Designing a minibinder against a Runella lipocalin-like protein

Let us begin with a phenylalanine. It sits in a loop of our target, a lipocalin-like domain-containing protein from Runella, with isoleucines close by, and several side chains of our helical minibinder gather around it.

Here is the target: MKPSLWTLFFLILVFSCKEKIPDPSKTDLLTAKRWKWVGGSISPAYDIFGIGVLVGDDYYTRLPECWRDDIWIFSANYKFTHDEGASKCNVADPQSYIKGSWKFEMEENSITITKERGGIMVWDIKELTATSLKITETLKEDGQTYSINYSFGH

And here is the starting binder: MSVERTPERRRQVREAIRRIAAEKGYGSLSERFINFFAELIFDVLFLYVFLGMSFEEALEGAEDFLEGLSDEEFAKLIRRIDALSAPRQ

That phenylalanine is target F49. Every structure and binding outcome we discuss is a computational estimate, and none has been measured. Each round makes one substitution in the reference, meaning the best design so far, which is initially the starting binder.

Round 1. We change R to Y at position 80, in binder helix 4. The arginine lies against target Y46, I48 and E141, hydrogen-bonds to the backbone of D47 and I48, and forms a salt bridge with E141. The substitution is predicted to be severely damaging. The variant cannot be placed reliably, so its contacts are unknown, but losing the charge and those hydrogen bonds is a plausible cause.

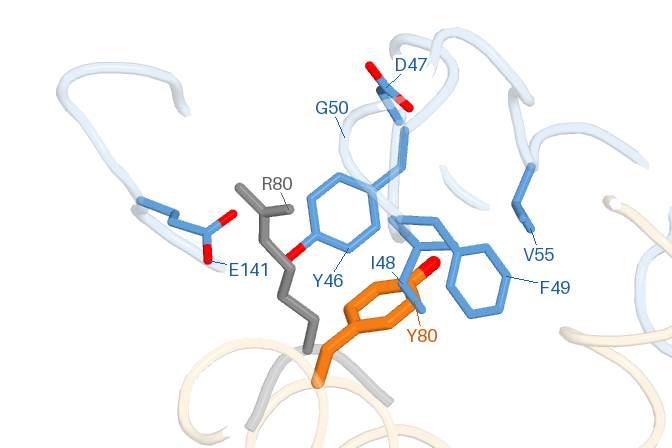
R to Y at position 80, overlaid on the earlier pose near target Y46, D47, I48 and E141, with the old side chain gray, the new one orange and target residues blue. Dashes in these pictures mark polar contacts in a single prediction; the text follows the consensus of the predictions, so the two can differ.

Round 2. Next comes I to V at position 41, in helix 2, where the isoleucine rests on target F49. Predicted affinity rises, and this variant becomes the reference. The valine only grazes F49, while binder R88 gains a backbone hydrogen bond to target K115. A shorter side chain may let the binder settle differently, but the contacts offer no clear explanation.

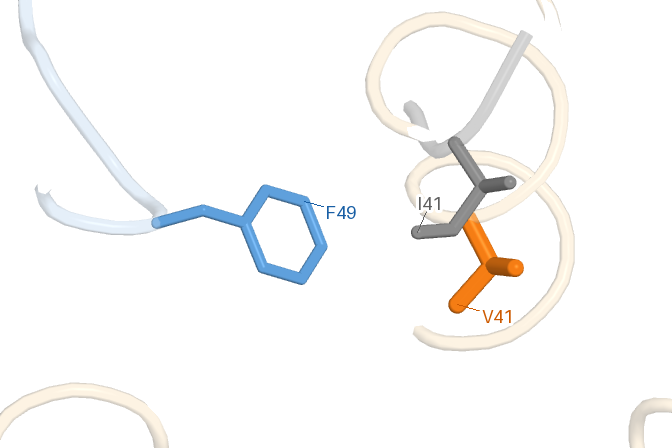
I to V at position 41, beside target F49.

Round 3. We try F to L at position 36, in helix 2. The ring nestles among target Y59, L63 and W67. This is predicted to weaken binding greatly, and no dependable pose emerges. Leucine is still hydrophobic, so the patch may need the breadth of an aromatic ring.

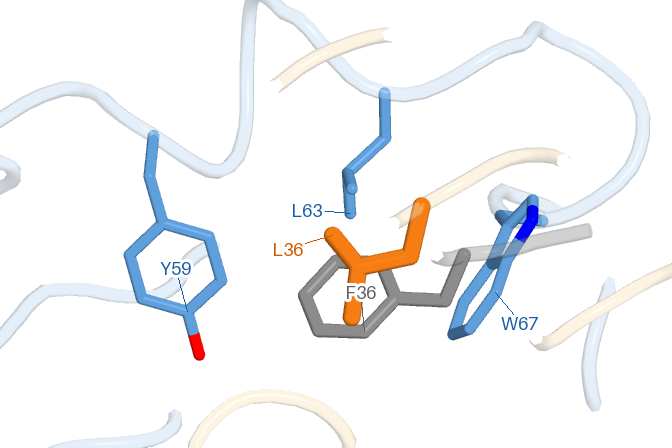
F to L at position 36, with target Y59, L63 and W67.

Round 4. The same ring, among Y59, L63 and W67, is replaced again: F to N at position 36. The variant scores below the reference. Asparagine makes no lasting contact, the binder shifts, and distant contacts with target I48, Y59 and K115 are lost. Both replacements suggest that the ring helps seat the binder, though we cannot say why leucine fares worse.

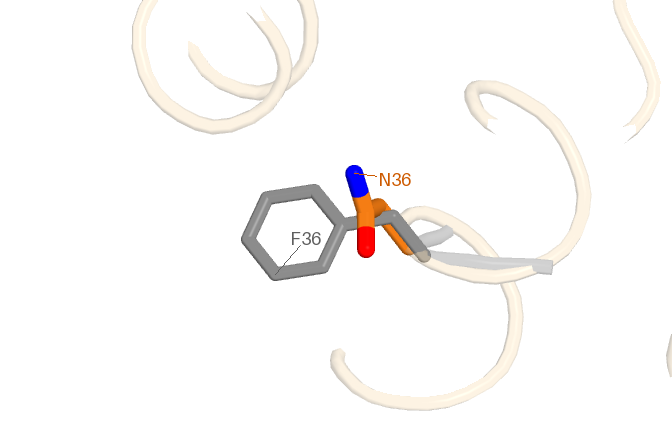
F to N at position 36, with the old binder overlaid on the new pose.

Round 5. Now take L to V at position 47, a helix 2 residue with no consistent target contact. Predicted affinity falls. Valine brushes target V53, and some neighboring contacts form, but binder L45 leaves target F49 and binder Y48 leaves V53. Valine suits helices less well than leucine, so the cost may be indirect.

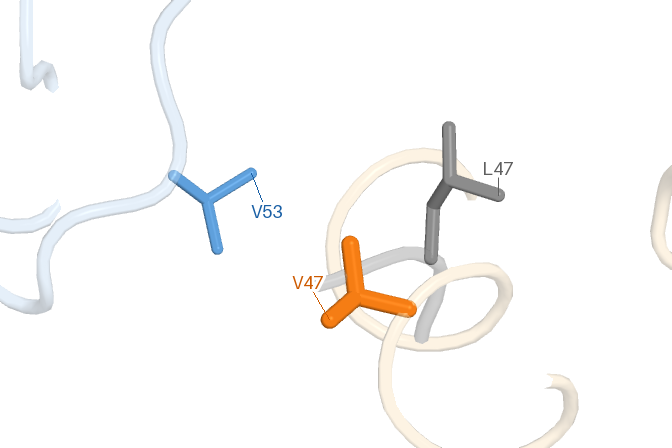
L to V at position 47, near target V53, with the old binder overlaid on the new pose.

Round 6. We substitute R to K at position 80, where arginine engages target Y46, E141 and the backbone of D47 and I48. The variant scores far below the reference. Lysine still touches Y46, I48 and E141 and bonds to D47, but the I48 hydrogen bond and the salt bridge disappear. Charge alone seems insufficient; arginine's broad guanidinium group can probably serve more partners at once.

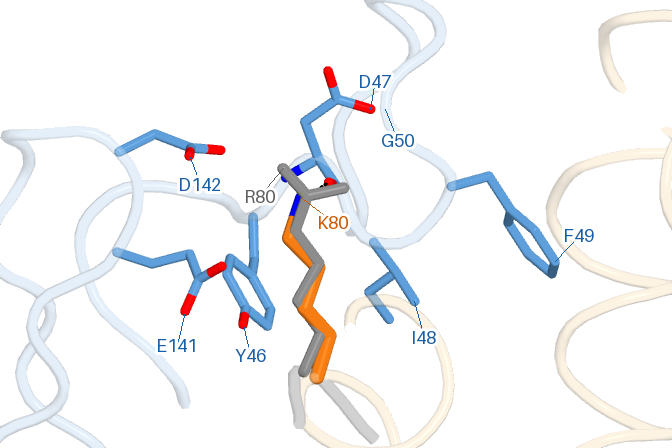
R to K at position 80, with target Y46, D47, I48, E141 and their neighbors.

Round 7. Consider L to Y at position 84, in helix 4. The leucine touches target I42, I48 and Y59, with a backbone hydrogen bond to Y59. The change is predicted to be damaging. The binder adopts another pose, in which tyrosine finds no stable partner. Its larger, polar-tipped ring probably does not fit the leucine's hydrophobic niche.

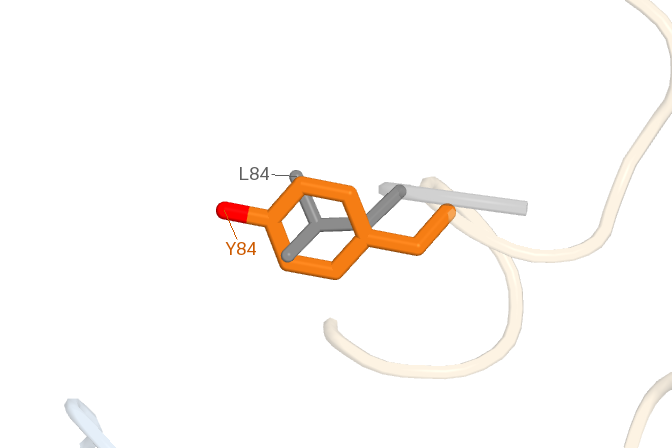
L to Y at position 84, with the old binder overlaid on the new pose.

Round 8. Back in helix 2, we make N to H at position 35. The asparagine only skims target W67 and C89. This is predicted to strengthen binding, and the variant is our new reference. Histidine lies against target P64, C66 and C89, while binder R32 and F36 gain contacts nearby and some contacts with F49 and V53 lapse. The flat ring likely covers this largely nonpolar patch better than an amide does.

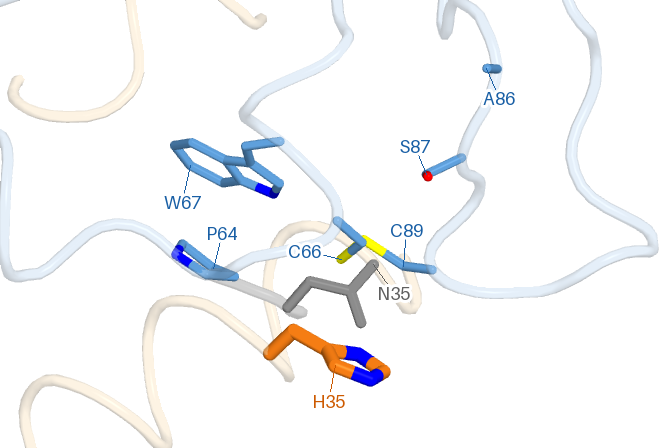
N to H at position 35, with target P64, C66, W67 and C89.

Round 9. One turn away, we try R to Y at position 32. The arginine contacts target W67, C89 and Y97 and forms salt bridges with D70 and E84. Predicted binding weakens. Tyrosine keeps only its contact with W67. A neutral ring cannot balance the acidic side chains, which probably accounts for the loss.

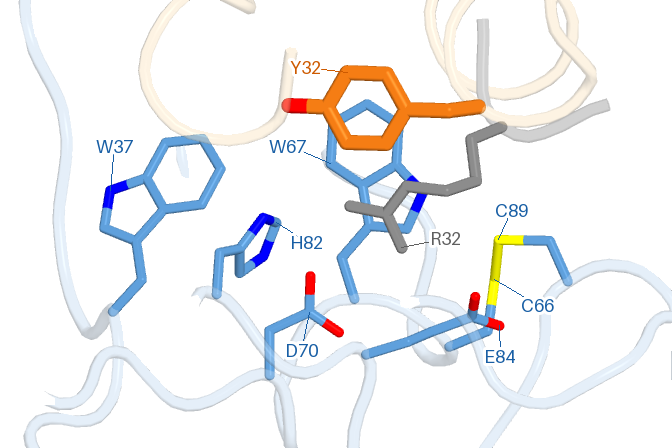
R to Y at position 32, with target W67, D70, E84 and C89.

Round 10. We move to helix 3 for F to K at position 65, whose ring leans on target F49 and I51. Predicted affinity falls sharply. Lysine reaches I51 but loses F49. It seems costly to put a charge where a ring covered these hydrophobic loop residues.

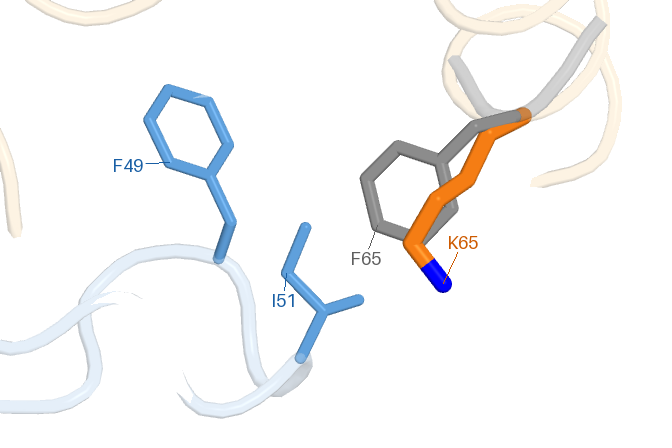
F to K at position 65, beside target F49 and I51.

Round 11. Here is R to G at position 80. In the current reference, arginine hydrogen-bonds to target Y46 and the I48 backbone and pairs with E141 and D142. The substitution is predicted to be highly damaging. Glycine makes only glancing contact with I48 and F49, and the binder moves. As with tyrosine and lysine, the missing guanidinium network is the likely cause, and glycine may also loosen the helix.

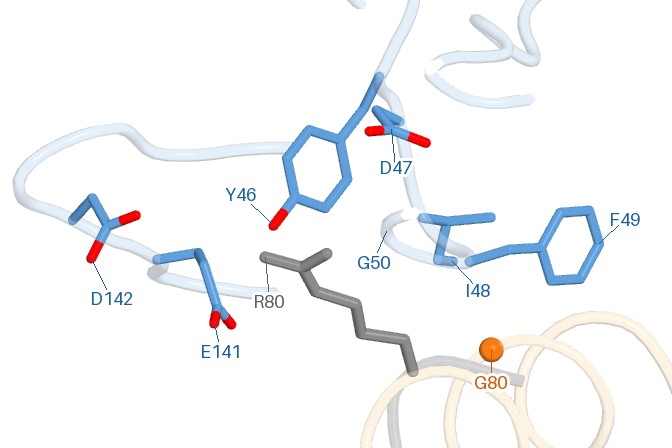
R to G at position 80, with target Y46, I48, F49, E141 and D142.

Round 12. We turn to D to S at position 43, in helix 2. The aspartate touches target V53 and forms a salt bridge with R62. The result scores well below the reference, a large drop. Serine still touches R62 but cannot offset its charge, suggesting that the ion pair is what counts.

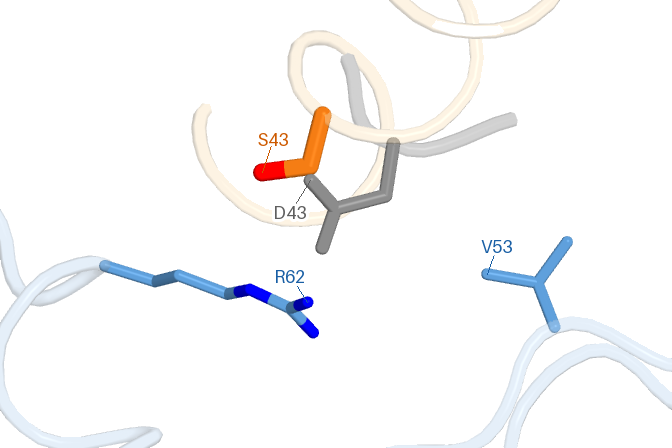
D to S at position 43, beside target V53 and R62.

Round 13. In the binder's C-terminal loop, we make A to M at position 86. The alanine just reaches target W72 and Y150. The substitution is predicted to be advantageous, and we carry it into the reference. Methionine contacts target W37, W72, W123 and Y150, while binder P87 trades W72 for H82 and Y97. A long, flexible side chain appears to fill an aromatic pocket that alanine leaves largely empty.

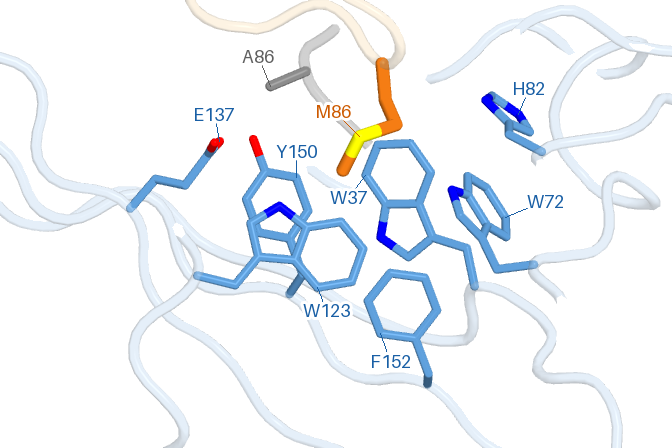
A to M at position 86, among target W37, W72, W123 and Y150.

Round 14. We try E to W at position 31, in helix 2, where glutamate touches target N90. The change is predicted to be tolerated, with no clear gain, so the reference stands. Tryptophan likewise touches only N90, and contacts elsewhere are both gained and lost. The extra bulk apparently finds little to use.

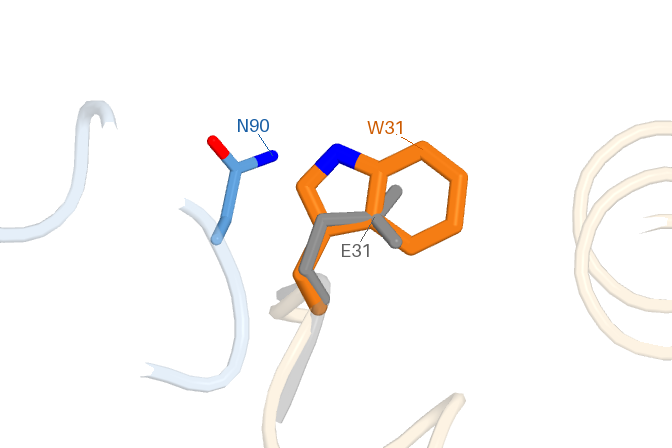
E to W at position 31, beside target N90.

Round 15. We make G to S at position 68, in helix 3, where glycine has no persistent target partner. Predicted affinity is about unchanged, and we keep glycine. Serine finds no partner either, which fits a position outside the interface.

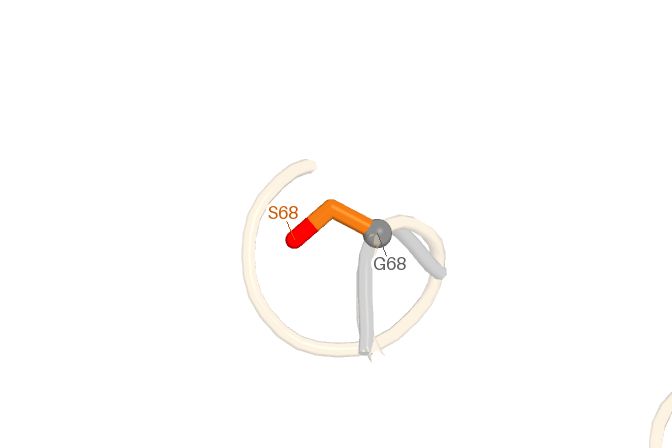
G to S at position 68 of the binder.

The best design overall combines I to V at position 41, N to H at position 35 and A to M at position 86. It scores far above the starting binder, and its interface is modelled with confidence.

Here is its sequence: MSVERTPERRRQVREAIRRIAAEKGYGSLSERFIHFFAELVFDVLFLYVFLGMSFEEALEGAEDFLEGLSDEEFAKLIRRIDALSMPRQ

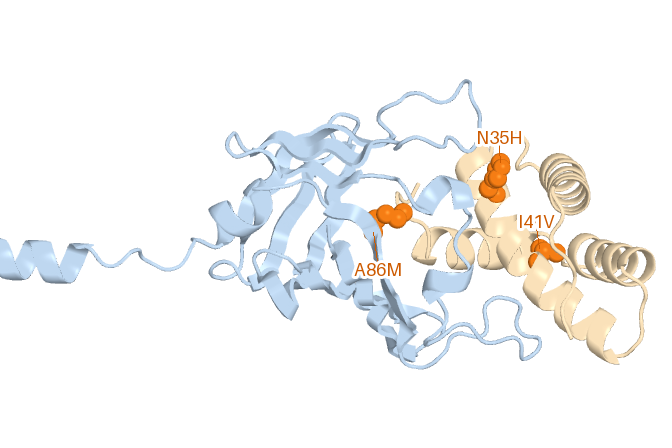
The final complex, with the target pale blue, the binder pale orange and the side chains that differ from the start as orange spheres.

So what does this target want? The predictions favor arginine at binder position 80, facing target E141, D142 and the backbone around I48; arginine at 32, facing D70; and aspartate at 43, facing R62. They favor phenylalanine at binder position 36, against target W67, and at 65, against F49 and I51, with valine at 41 and leucine at 84 adding hydrophobic cover. Histidine at binder position 35 suits the patch of P64, C66 and C89, and methionine at 86 suits the aromatic pocket. Positions 31 and 68 accept the substitutions tried.

The predictions argue against removing the charge pairs, even swapping lysine for arginine at 80, and against giving up the ring at 36 or 65. They also disfavor tyrosine at 84 and valine at 47, which reminds us that a residue with no firm hold on the target can still matter.